Designing an antibody Fv against a Flavobacteriaceae 3-isopropylmalate dehydratase

The target is 3-isopropylmalate dehydratase from Flavobacteriaceae, possibly just one domain of it. The site spans strands near the N-terminus, the helices that follow and their connecting loops. The structures and outcomes described here are computed predictions, plausible but untested by experiment.

Target sequence: MIQIKDKNGENVEVANLTQAIEQADYFRNFAHSDKLFEKFDRKRQAYWQDMYEKLVAISNLDVEQTKK

Starting antibody: VH: EVQLQQSGVELVRAGSSVKMSCKASGYTYTGYTMNWVKQRPGQGLEWIGYNFGGNVLITYNEKFKGKTTLTVDKSSNTAYMQLRSLTSEDSAVYFCARSPDWRMILVLAYWGQGTTLTVSS VL: DIQMTQIPSSLSASLGDRVSISCRASQDLYYGLNWYQQKPDGTIKLLIYFSSKLASGVPSRFSGSGSGTDYSLTISNLEQEDIATYFCQQGDQSPLTFGGGTKLEIK

The predicted pose of the binder on its target:
């Protein structure tokens, strides 16, 4: 069972690591924004960027362990 | 229009478990949160947790961690909430509620009609 | 946890009146505040999101305002269908938290 702490300090259960990385990658790169939502969109992108980095770090540890 | 249809009234004995359903029409779960909210009689609303992306990321209110399990069956577009070790304090109406999109995952745009749970001793 | 204080807990007004419901957060909200309506039959719908944005299909007599810790919902020209309980909700952090509700009655 994988749990991480998100950018807001909340514990999040990672039920599917591959899909979590995939979705975090999509949302951190989503450049679409309405000027009315610009501040919100920036904060959401930062949230998903942080999530992406944490999830990838977990994935890289798995790859290194299987290289042996 | 998104519609959430919840399972019917539940009458259960204390100490048992119950699993409620929330079927969504016309939408996938990618990028959305499916939230669950508790309302005891004469009381306000209490957030239980959400399932993001269809069993991708799951967040629980610490008060309900260990009491609840949130799952999604993507093939049937149905979200589930299981409550275990039921007591009379679990008697309430339970709502499912979905976010409108990936940017607003903490906005509850669509609500089911509620499932009434009564726990008897 | 962010605590939401909603005032008043109940409200009685006449058809055509203008009423306001206030909601205070225990800390500044970055994403603002959401408002929900619960009809007497128990059904719930979103009215306002991001403090002031009307949800789809919501009449323009509903409006929201506020920033920081202080927010309000205003209902202009009250109609019979507005008999409901109203809740505010912060979406800044988990756990999501709601105000205690305001029960609106029309005399």
């Amino acid at each position: 069972m994988i749990q991480i702490k998100d950018k807001n300090g909340e514990n999040v259960e990672v039920a599917n690591l591959t899909q979590a990385i995939e979705q975090a990658d999509y949302f951190r790169n989503f450049a679409h924004s309405d000027k009315l939502f610009e501040k919100f969109d920036r904060k959401r992108q930062a949230y998903w960027q942080d999530m992406y980095e944490k999830l990838v770090a977990i994935s890289n540890l798995d790859v290194e362990q299987t290289k042996k | 229009e998104v519609q959430l249809q919840q399972s019917g009234v539940e009458l259960v004995r204390a100490g048992s478990s119950v699993k409620m359903s929330c079927k969504a029409s016309g939408y996938t779960y990618t990028g959305y949160t499916m939230n669950w909210v508790k309302q005891r009689p004469g009381q306000g609303l209490e957030w239980i947790g959400y399932n993001f992306g269809g069993n991708v990321l799951i967040t629980y209110n610490e008060k309900f961690k260990g009491k609840t399990t949130l799952t999604v069956d993507k093939s049937s577009n149905t979200a589930y909430m299981q409550l275990r070790s039921l007591t009379s304090e679990d008697s309430a109406v339970y709502f499912c509620a979905r976010s409108p999109d990936w940017r607003m995952i903490l906005v509850l745009a669509y609500w089911g009609q509620g499932t009434t749970l009564t726990v008897s001793s | 946890d962010i605590q939401m204080t909603q005032i008043p807990s109940s409200l009685s007004a006449s058809l055509g009146d203008r009423v306001s419901i206030s909601c205070r957060a225990s800390q500044d909200l970055y994403y603002g505040l959401n408002w929900y309506q619960q009809k007497p039959d128990g059904t719930i719908k979103l009215l306002i999101y991001f403090s002031s944005k009307l949800a789809s299909g919501v009449p323009s007599r509903f409006s929201g305002s506020g920033s920081g810790t202080d927010y309000s919902l205003t209902i202009s020209n009250l109609e019979q269908e507005d008999i409901a309980t109203y809740f505010c909700q912060q979406g800044d952090q988990s756990p999501l938290t709601f105000g205690g509700g305001t029960k609106l009655e029309i005399k």

Numbering is sequential along each chain and follows no antibody convention. At the start, heavy-chain CDR-H2 makes backbone hydrogen bonds with target Glu13 and Ala15, while CDR-H3 reaches target Phe27, Phe30, His32 and Phe40. The light chain meets target Glu10 and the helix carrying Phe37, Lys39, Phe40 and Lys43. Each variant is built on and compared with the current lead, initially this design.

1. What happens with heavy-chain G53W/G54P? Result: Predicted binding is reduced. These CDR-H2 glycines lie lightly against target Gln23 and Gln19, and the variant cannot be placed reliably on the target. The loop may need their small size or flexibility, though either swap could be responsible. Both glycines stay.

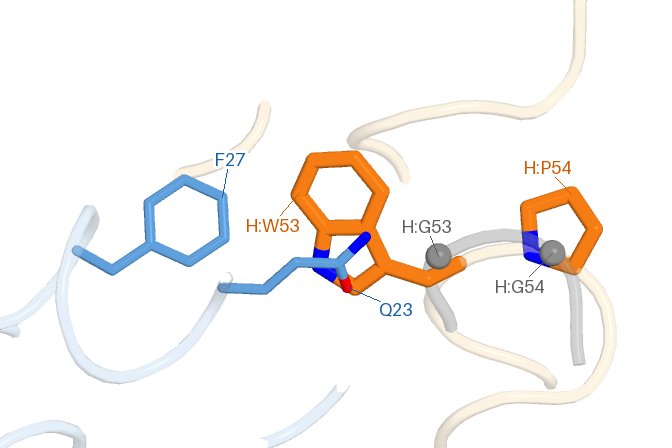
Heavy-chain G53W/G54P with target Gln23 and Phe27, with old side chains in gray, new ones in orange and target residues in blue. These views use one predicted model apiece and draw its polar contacts as dashes; a bond that most other predictions lack is treated as absent in the text.

2. How does heavy-chain D101L fare with light-chain Y30D? Result: Predicted binding is improved. Light-chain Tyr30 rests against target Lys39 and Lys43; aspartate keeps the first contact and forms a salt bridge with Lys43, as light-chain Asp92 now does too. Heavy-chain position 101 has no consistent contact before or after. Charge pairing is a plausible explanation, although the swaps are not tested separately. This variant becomes the current lead.

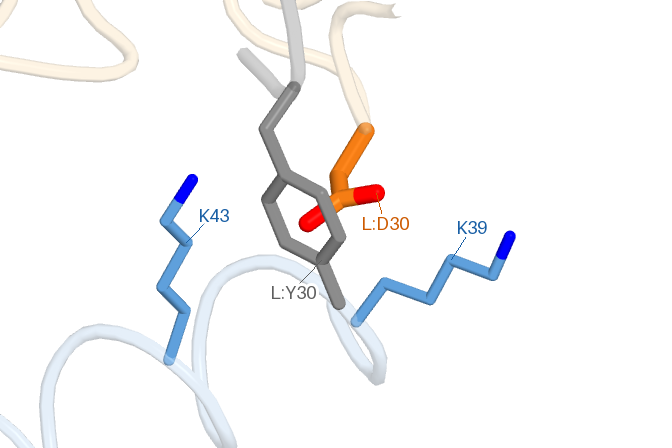
Light-chain Y30D with target Lys39 and Lys43.

3. What does heavy-chain I58N do alongside light-chain K53Y? Result: The pair is predicted to be strongly deleterious. Heavy-chain Ile58 lies against target Glu13 and hydrogen-bonds to it backbone to backbone, while light-chain Lys53 contacts target Leu36. No dependable model of the variant complex emerges. Asparagine may support strand pairing less well than isoleucine, but the tyrosine could also matter. Neither is kept.

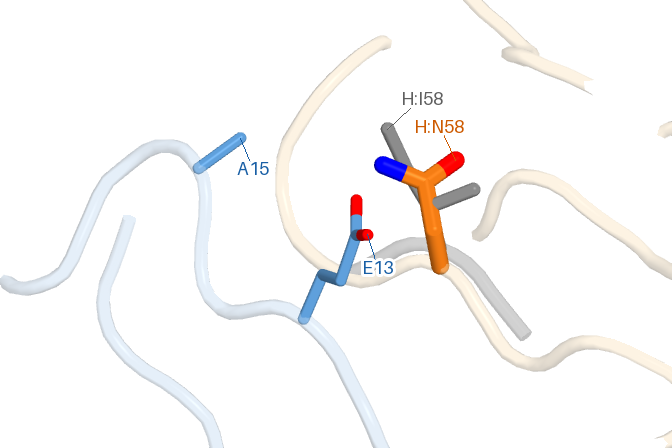
Heavy-chain I58N with target Glu13 and Ala15.

4. What is the effect of heavy-chain V56K/T59S? Result: Predicted binding is greatly reduced. Heavy-chain Val56 hydrogen-bonds to the backbone of target Ala15 and Asn16 and nestles against Gln19 and Ala20; heavy-chain Thr59 only grazes target Asn11 and Val12. The variant's placement is uncertain. A long, charged lysine may fit poorly where valine sits, though the serine is not excluded as a cause. The current lead stands.

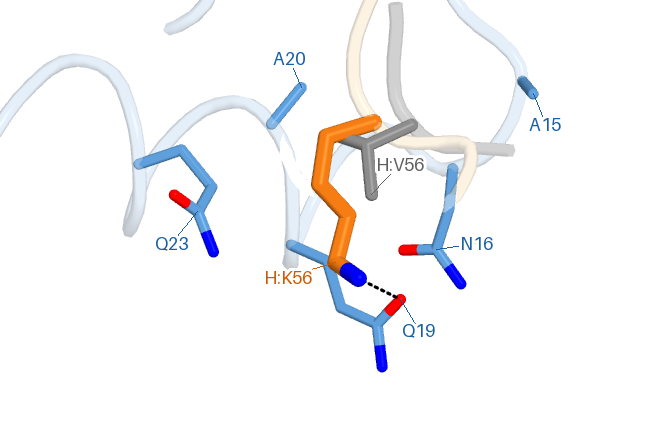
Heavy-chain V56K with target Ala15, Asn16, Gln19 and Ala20.

5. What follows from heavy-chain L57H/R103Y? Result: These swaps are predicted to be highly deleterious. Heavy-chain Leu57 occupies a hydrophobic patch formed by target Val12, Val14, Ala20 and Trp48, and heavy-chain Arg103 contacts target His32. The new contacts cannot be assigned with confidence. A polar histidine ring seems ill suited to that patch, but its effect is not isolated. Both swaps are dropped.

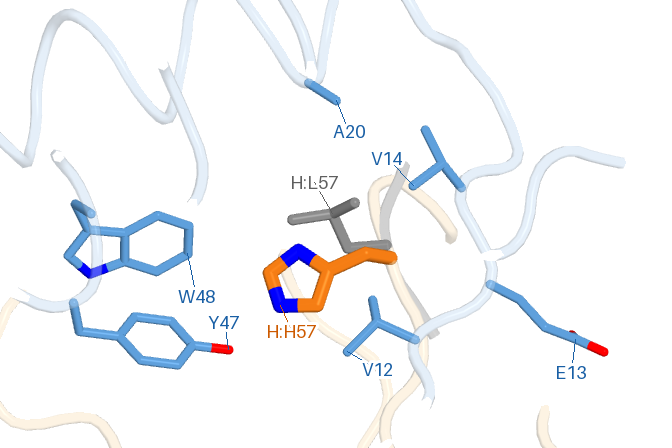
Heavy-chain L57H with target Val12, Val14, Ala20 and Trp48.

6. How does heavy-chain V56F/L57T compare? Result: Predicted binding is sharply reduced. Heavy-chain Val56 and Leu57 both touch target Ala20, whereas the variant has no trustworthy docking arrangement. Phenylalanine may crowd the backbone pairing, and the smaller, polar threonine may cover the hydrophobic patch poorly. The current lead is retained.

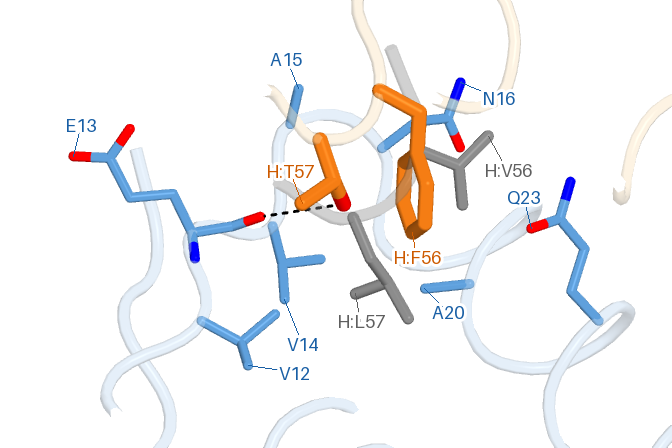
Heavy-chain V56F/L57T with target Val12, Val14, Ala15, Asn16 and Ala20.

7. What does heavy-chain V56L do alone? Result: The swap is predicted to be strongly deleterious. Valine's fit against target Gln19 and Ala20 gives way to a complex that cannot be modelled reliably. Leucine is also hydrophobic, so the position appears to depend on shape, perhaps a compact, beta-branched side chain that lets the backbones meet. Valine stays.

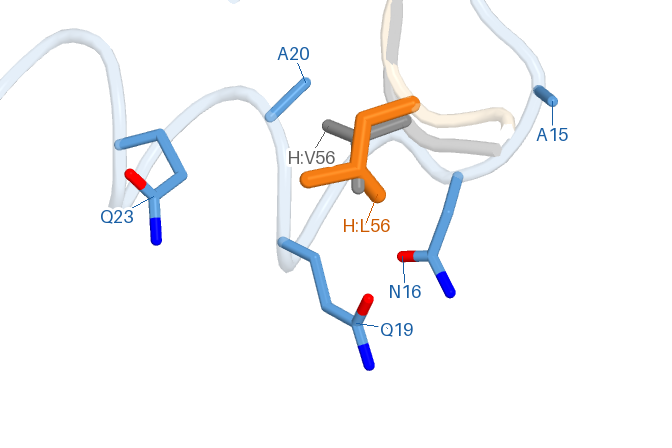
Heavy-chain V56L with target Ala15, Asn16, Gln19 and Ala20.

8. What happens when heavy-chain L57V joins light-chain S94R? Result: Predicted binding is greatly reduced. In the current lead, heavy-chain Leu57 covers the hydrophobic patch and light-chain Ser94 touches target Glu10; where their replacements sit is unclear. Valine may be too short for the patch, or arginine too bulky in CDR-L3. Neither carries forward.

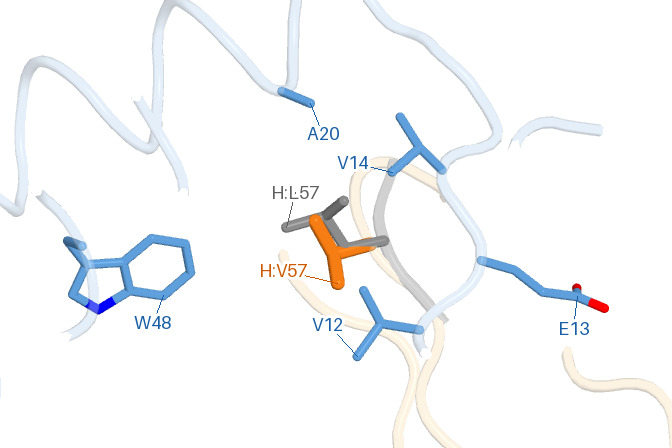
Heavy-chain L57V with target Val12, Val14, Ala20 and Trp48.

9. What about heavy-chain L57K with light-chain Y31V? Result: The combination is predicted to be highly deleterious. It replaces both the leucine on the hydrophobic patch and a CDR-L1 tyrosine lying against target Lys39 and Phe40, leaving no reliable placement. Burying lysine's charge would probably be costly. Every replacement of heavy-chain Leu57 so far fares badly, though always with a second swap. The current lead holds.

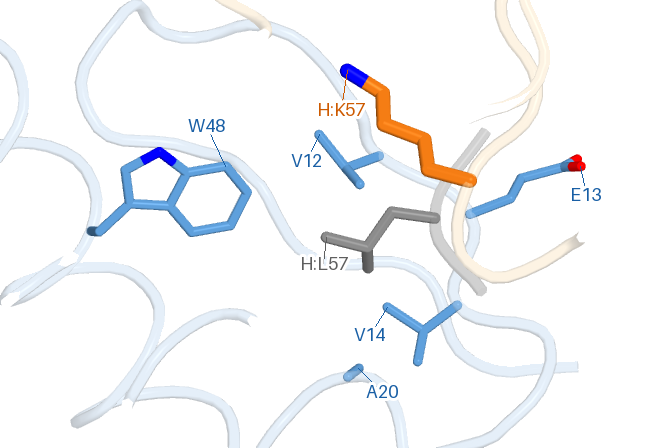
Heavy-chain L57K with target Val12, Val14, Ala20 and Trp48.

10. How does light-chain D30R/Y49M fare? Result: Predicted binding is reduced. Light-chain Arg30 only brushes target Asn8, and the salt bridges from light-chain positions 30 and 92 to target Lys43 disappear. In the light-chain framework, Met49 loses tyrosine's contact with target Phe37. A positive charge probably suits the lysine-bearing helix poorly, although the lost aromatic contact may contribute. The variant is set aside.

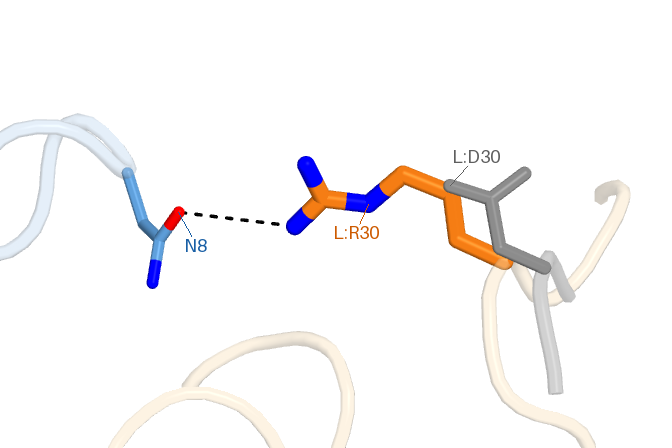
Light-chain D30R with target Asn8, the old binder superimposed on the new pose.

11. What is the effect of light-chain K53R? Result: Predicted binding is essentially unchanged. This CDR-L2 lysine rests on target Leu36, while arginine makes only glancing contact with Leu36 and Phe37. Both are long and positive, which may explain the tolerance. Lysine stays.

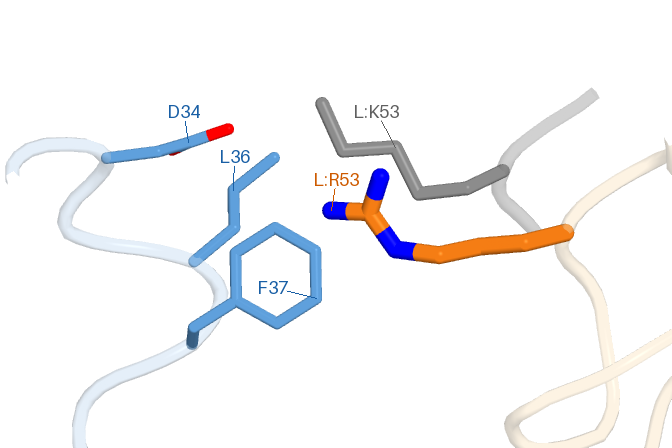
Light-chain K53R with target Asp34, Leu36 and Phe37.

12. What does heavy-chain I105D do with light-chain Q93E? Result: The pair is predicted to be beneficial. Heavy-chain Ile105 has no lasting contact, whereas aspartate just reaches target Arg44. Light-chain position 93 loses a faint contact with target Asn8, and heavy-chain Leu101 now meets target Phe27. Negative charge near Arg44 may help, but such light contacts do not fully explain the gain. Both swaps enter the current lead.

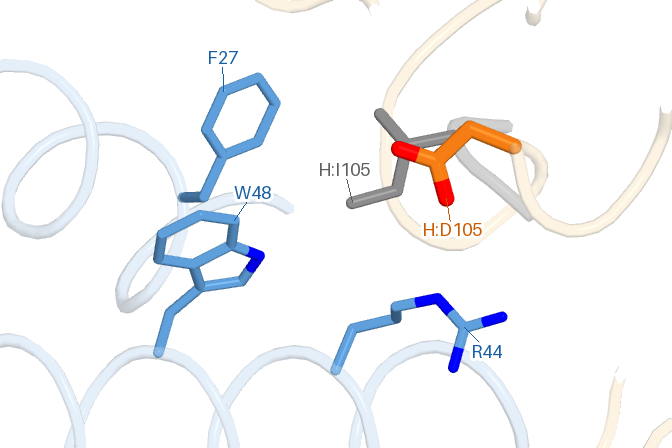
Heavy-chain I105D with target Phe27, Arg44 and Trp48.

13. What follows from light-chain D30E/Y31G? Result: Together the swaps are predicted to be roughly neutral. Light-chain Glu30 lies against target Lys39, Phe40 and Lys43 but lacks aspartate's salt bridge. Light-chain Gly31 gives up tyrosine's contacts with target Phe40, Lys43 and Arg44. Glutamate's wider reach, and a new salt bridge from heavy-chain Glu62 to target Lys5, may offset these losses. Neither swap is adopted.

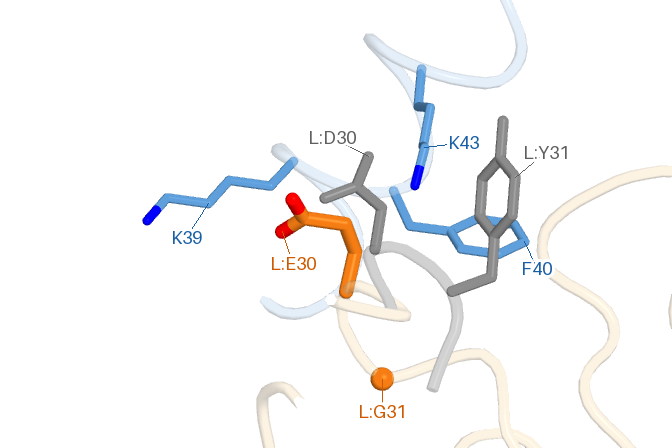
Light-chain D30E/Y31G with target Lys39, Phe40 and Lys43, the old binder superimposed on the new pose.

14. How does heavy-chain W102R fare with light-chain S94P? Result: Predicted binding is improved. Heavy-chain Trp102 only skims target Phe27; arginine lies along Tyr26 and Phe27 and forms a salt bridge with Glu22. Light-chain Pro94 trades serine's contact with target Glu10 for one with Tyr47, plus a backbone hydrogen bond to Asn8. Arginine and proline can both sit well against aromatic rings, so either could contribute. This variant becomes the current lead.

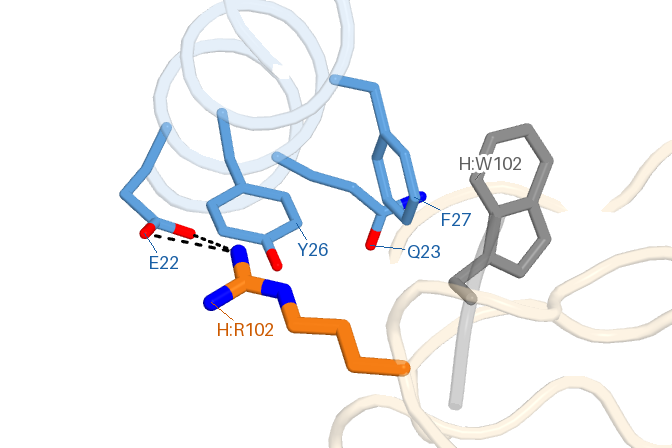
Heavy-chain W102R with target Glu22, Tyr26 and Phe27, the old binder superimposed on the new pose.

15. What happens with heavy-chain R102G? Result: The swap is predicted to be deleterious. Glycine loses the salt bridge with target Glu22 and the contacts with Tyr26 and Phe27, leaving a marginal touch on Phe30. This suggests the arginine side chain is useful, though glycine may also loosen CDR-H3. Arginine stays.

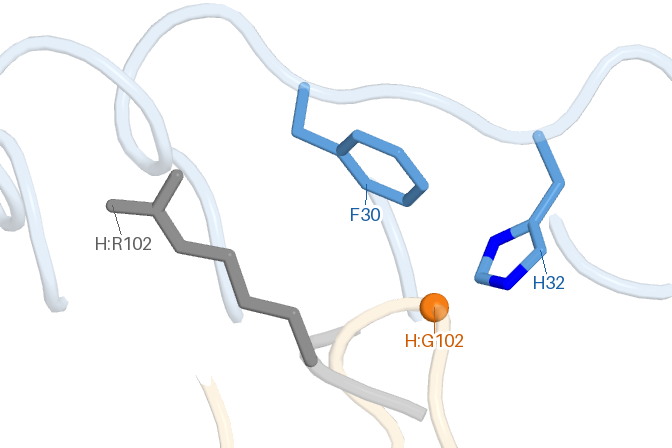
Heavy-chain R102G with target Phe30 and His32, the old binder superimposed on the new pose.

16. What is the effect of light-chain D92L? Result: Predicted binding is improved. This CDR-L3 position gives up its salt bridge with target Lys43, keeps its backbone hydrogen bond to Arg44, and now presses against Phe40 and Lys43. Covering the aromatic ring and lysine's hydrocarbon stem seems worth more here than a second charge pair with that lysine. Leucine joins the current lead.

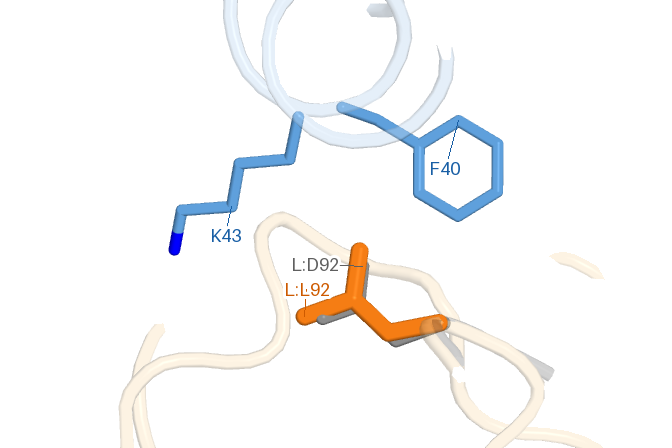
Light-chain D92L with target Phe40 and Lys43.

17. What does heavy-chain T59I do alongside light-chain D28K? Result: Predicted binding is about the same. Heavy-chain position 59 contacts target Val12 with either beta-branched residue. Light-chain position 28 keeps its hydrogen bond to target Lys43, and because that bond involves backbone, the charge reversal may matter little. Neither swap is kept.

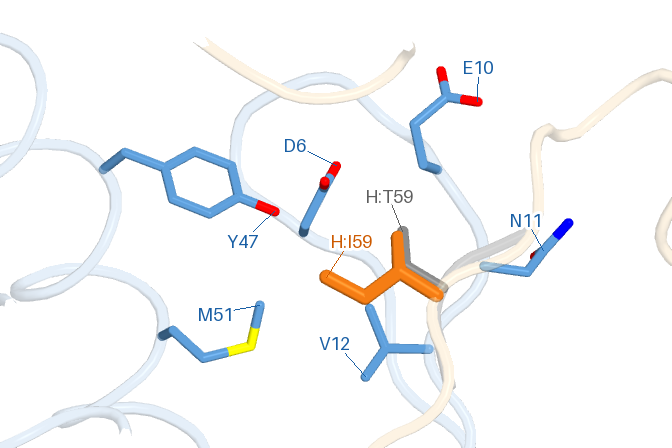
Heavy-chain T59I with target Asn11, Val12, Tyr47 and Met51.

The best design overall is variant 16, whose predicted binding is greatly improved over the start and whose interface is modelled with confidence. It carries heavy-chain D101L/W102R/I105D and light-chain Y30D/D92L/Q93E/S94P.

Final antibody: VH: EVQLQQSGVELVRAGSSVKMSCKASGYTYTGYTMNWVKQRPGQGLEWIGYNFGGNVLITYNEKFKGKTTLTVDKSSNTAYMQLRSLTSEDSAVYFCARSPLRRMDLVLAYWGQGTTLTVSS VL: DIQMTQIPSSLSASLGDRVSISCRASQDLDYGLNWYQQKPDGTIKLLIYFSSKLASGVPSRFSGSGSGTDYSLTISNLEQEDIATYFCQQGLEPPLTFGGGTKLEIK

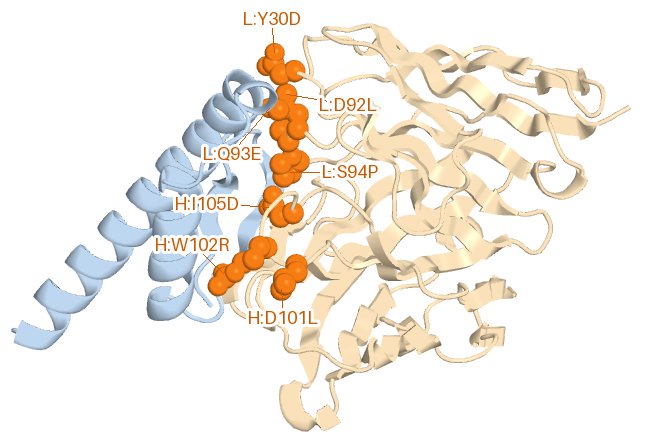
The final complex, with the target in pale blue, the antibody in pale orange and side chains that differ from the start as orange spheres.

At the target's strand edge, the predictions favor preserving heavy-chain CDR-H2: compact Val56 and Ile58 for backbone pairing, Leu57 against target Val14, Ala20 and Trp48, and an aromatic heavy-chain Phe52 against target Phe27 and Trp48. They disfavor larger residues at heavy-chain position 56, even leucine. Paired swaps also argue against shorter, polar or charged residues at 57, asparagine at 58, and replacing both glycines at 53 and 54.

Along the target's basic helix, the predictions favor a mix of acidic and hydrophobic side chains. In the final model, light-chain Asp30 pairs with target Lys43 and heavy-chain Asp105 with target Arg44. Light-chain Phe50 and Leu92 cover target Phe40, and light-chain Pro94 meets target Tyr47. A positive charge at light-chain position 30 looks best avoided, yet leucine outperforms a salt-bridging aspartate at 92. At heavy-chain position 102, the predictions favor arginine over glycine, although its contacts with target Glu22, Tyr26 and Phe27 are not evident in the final model.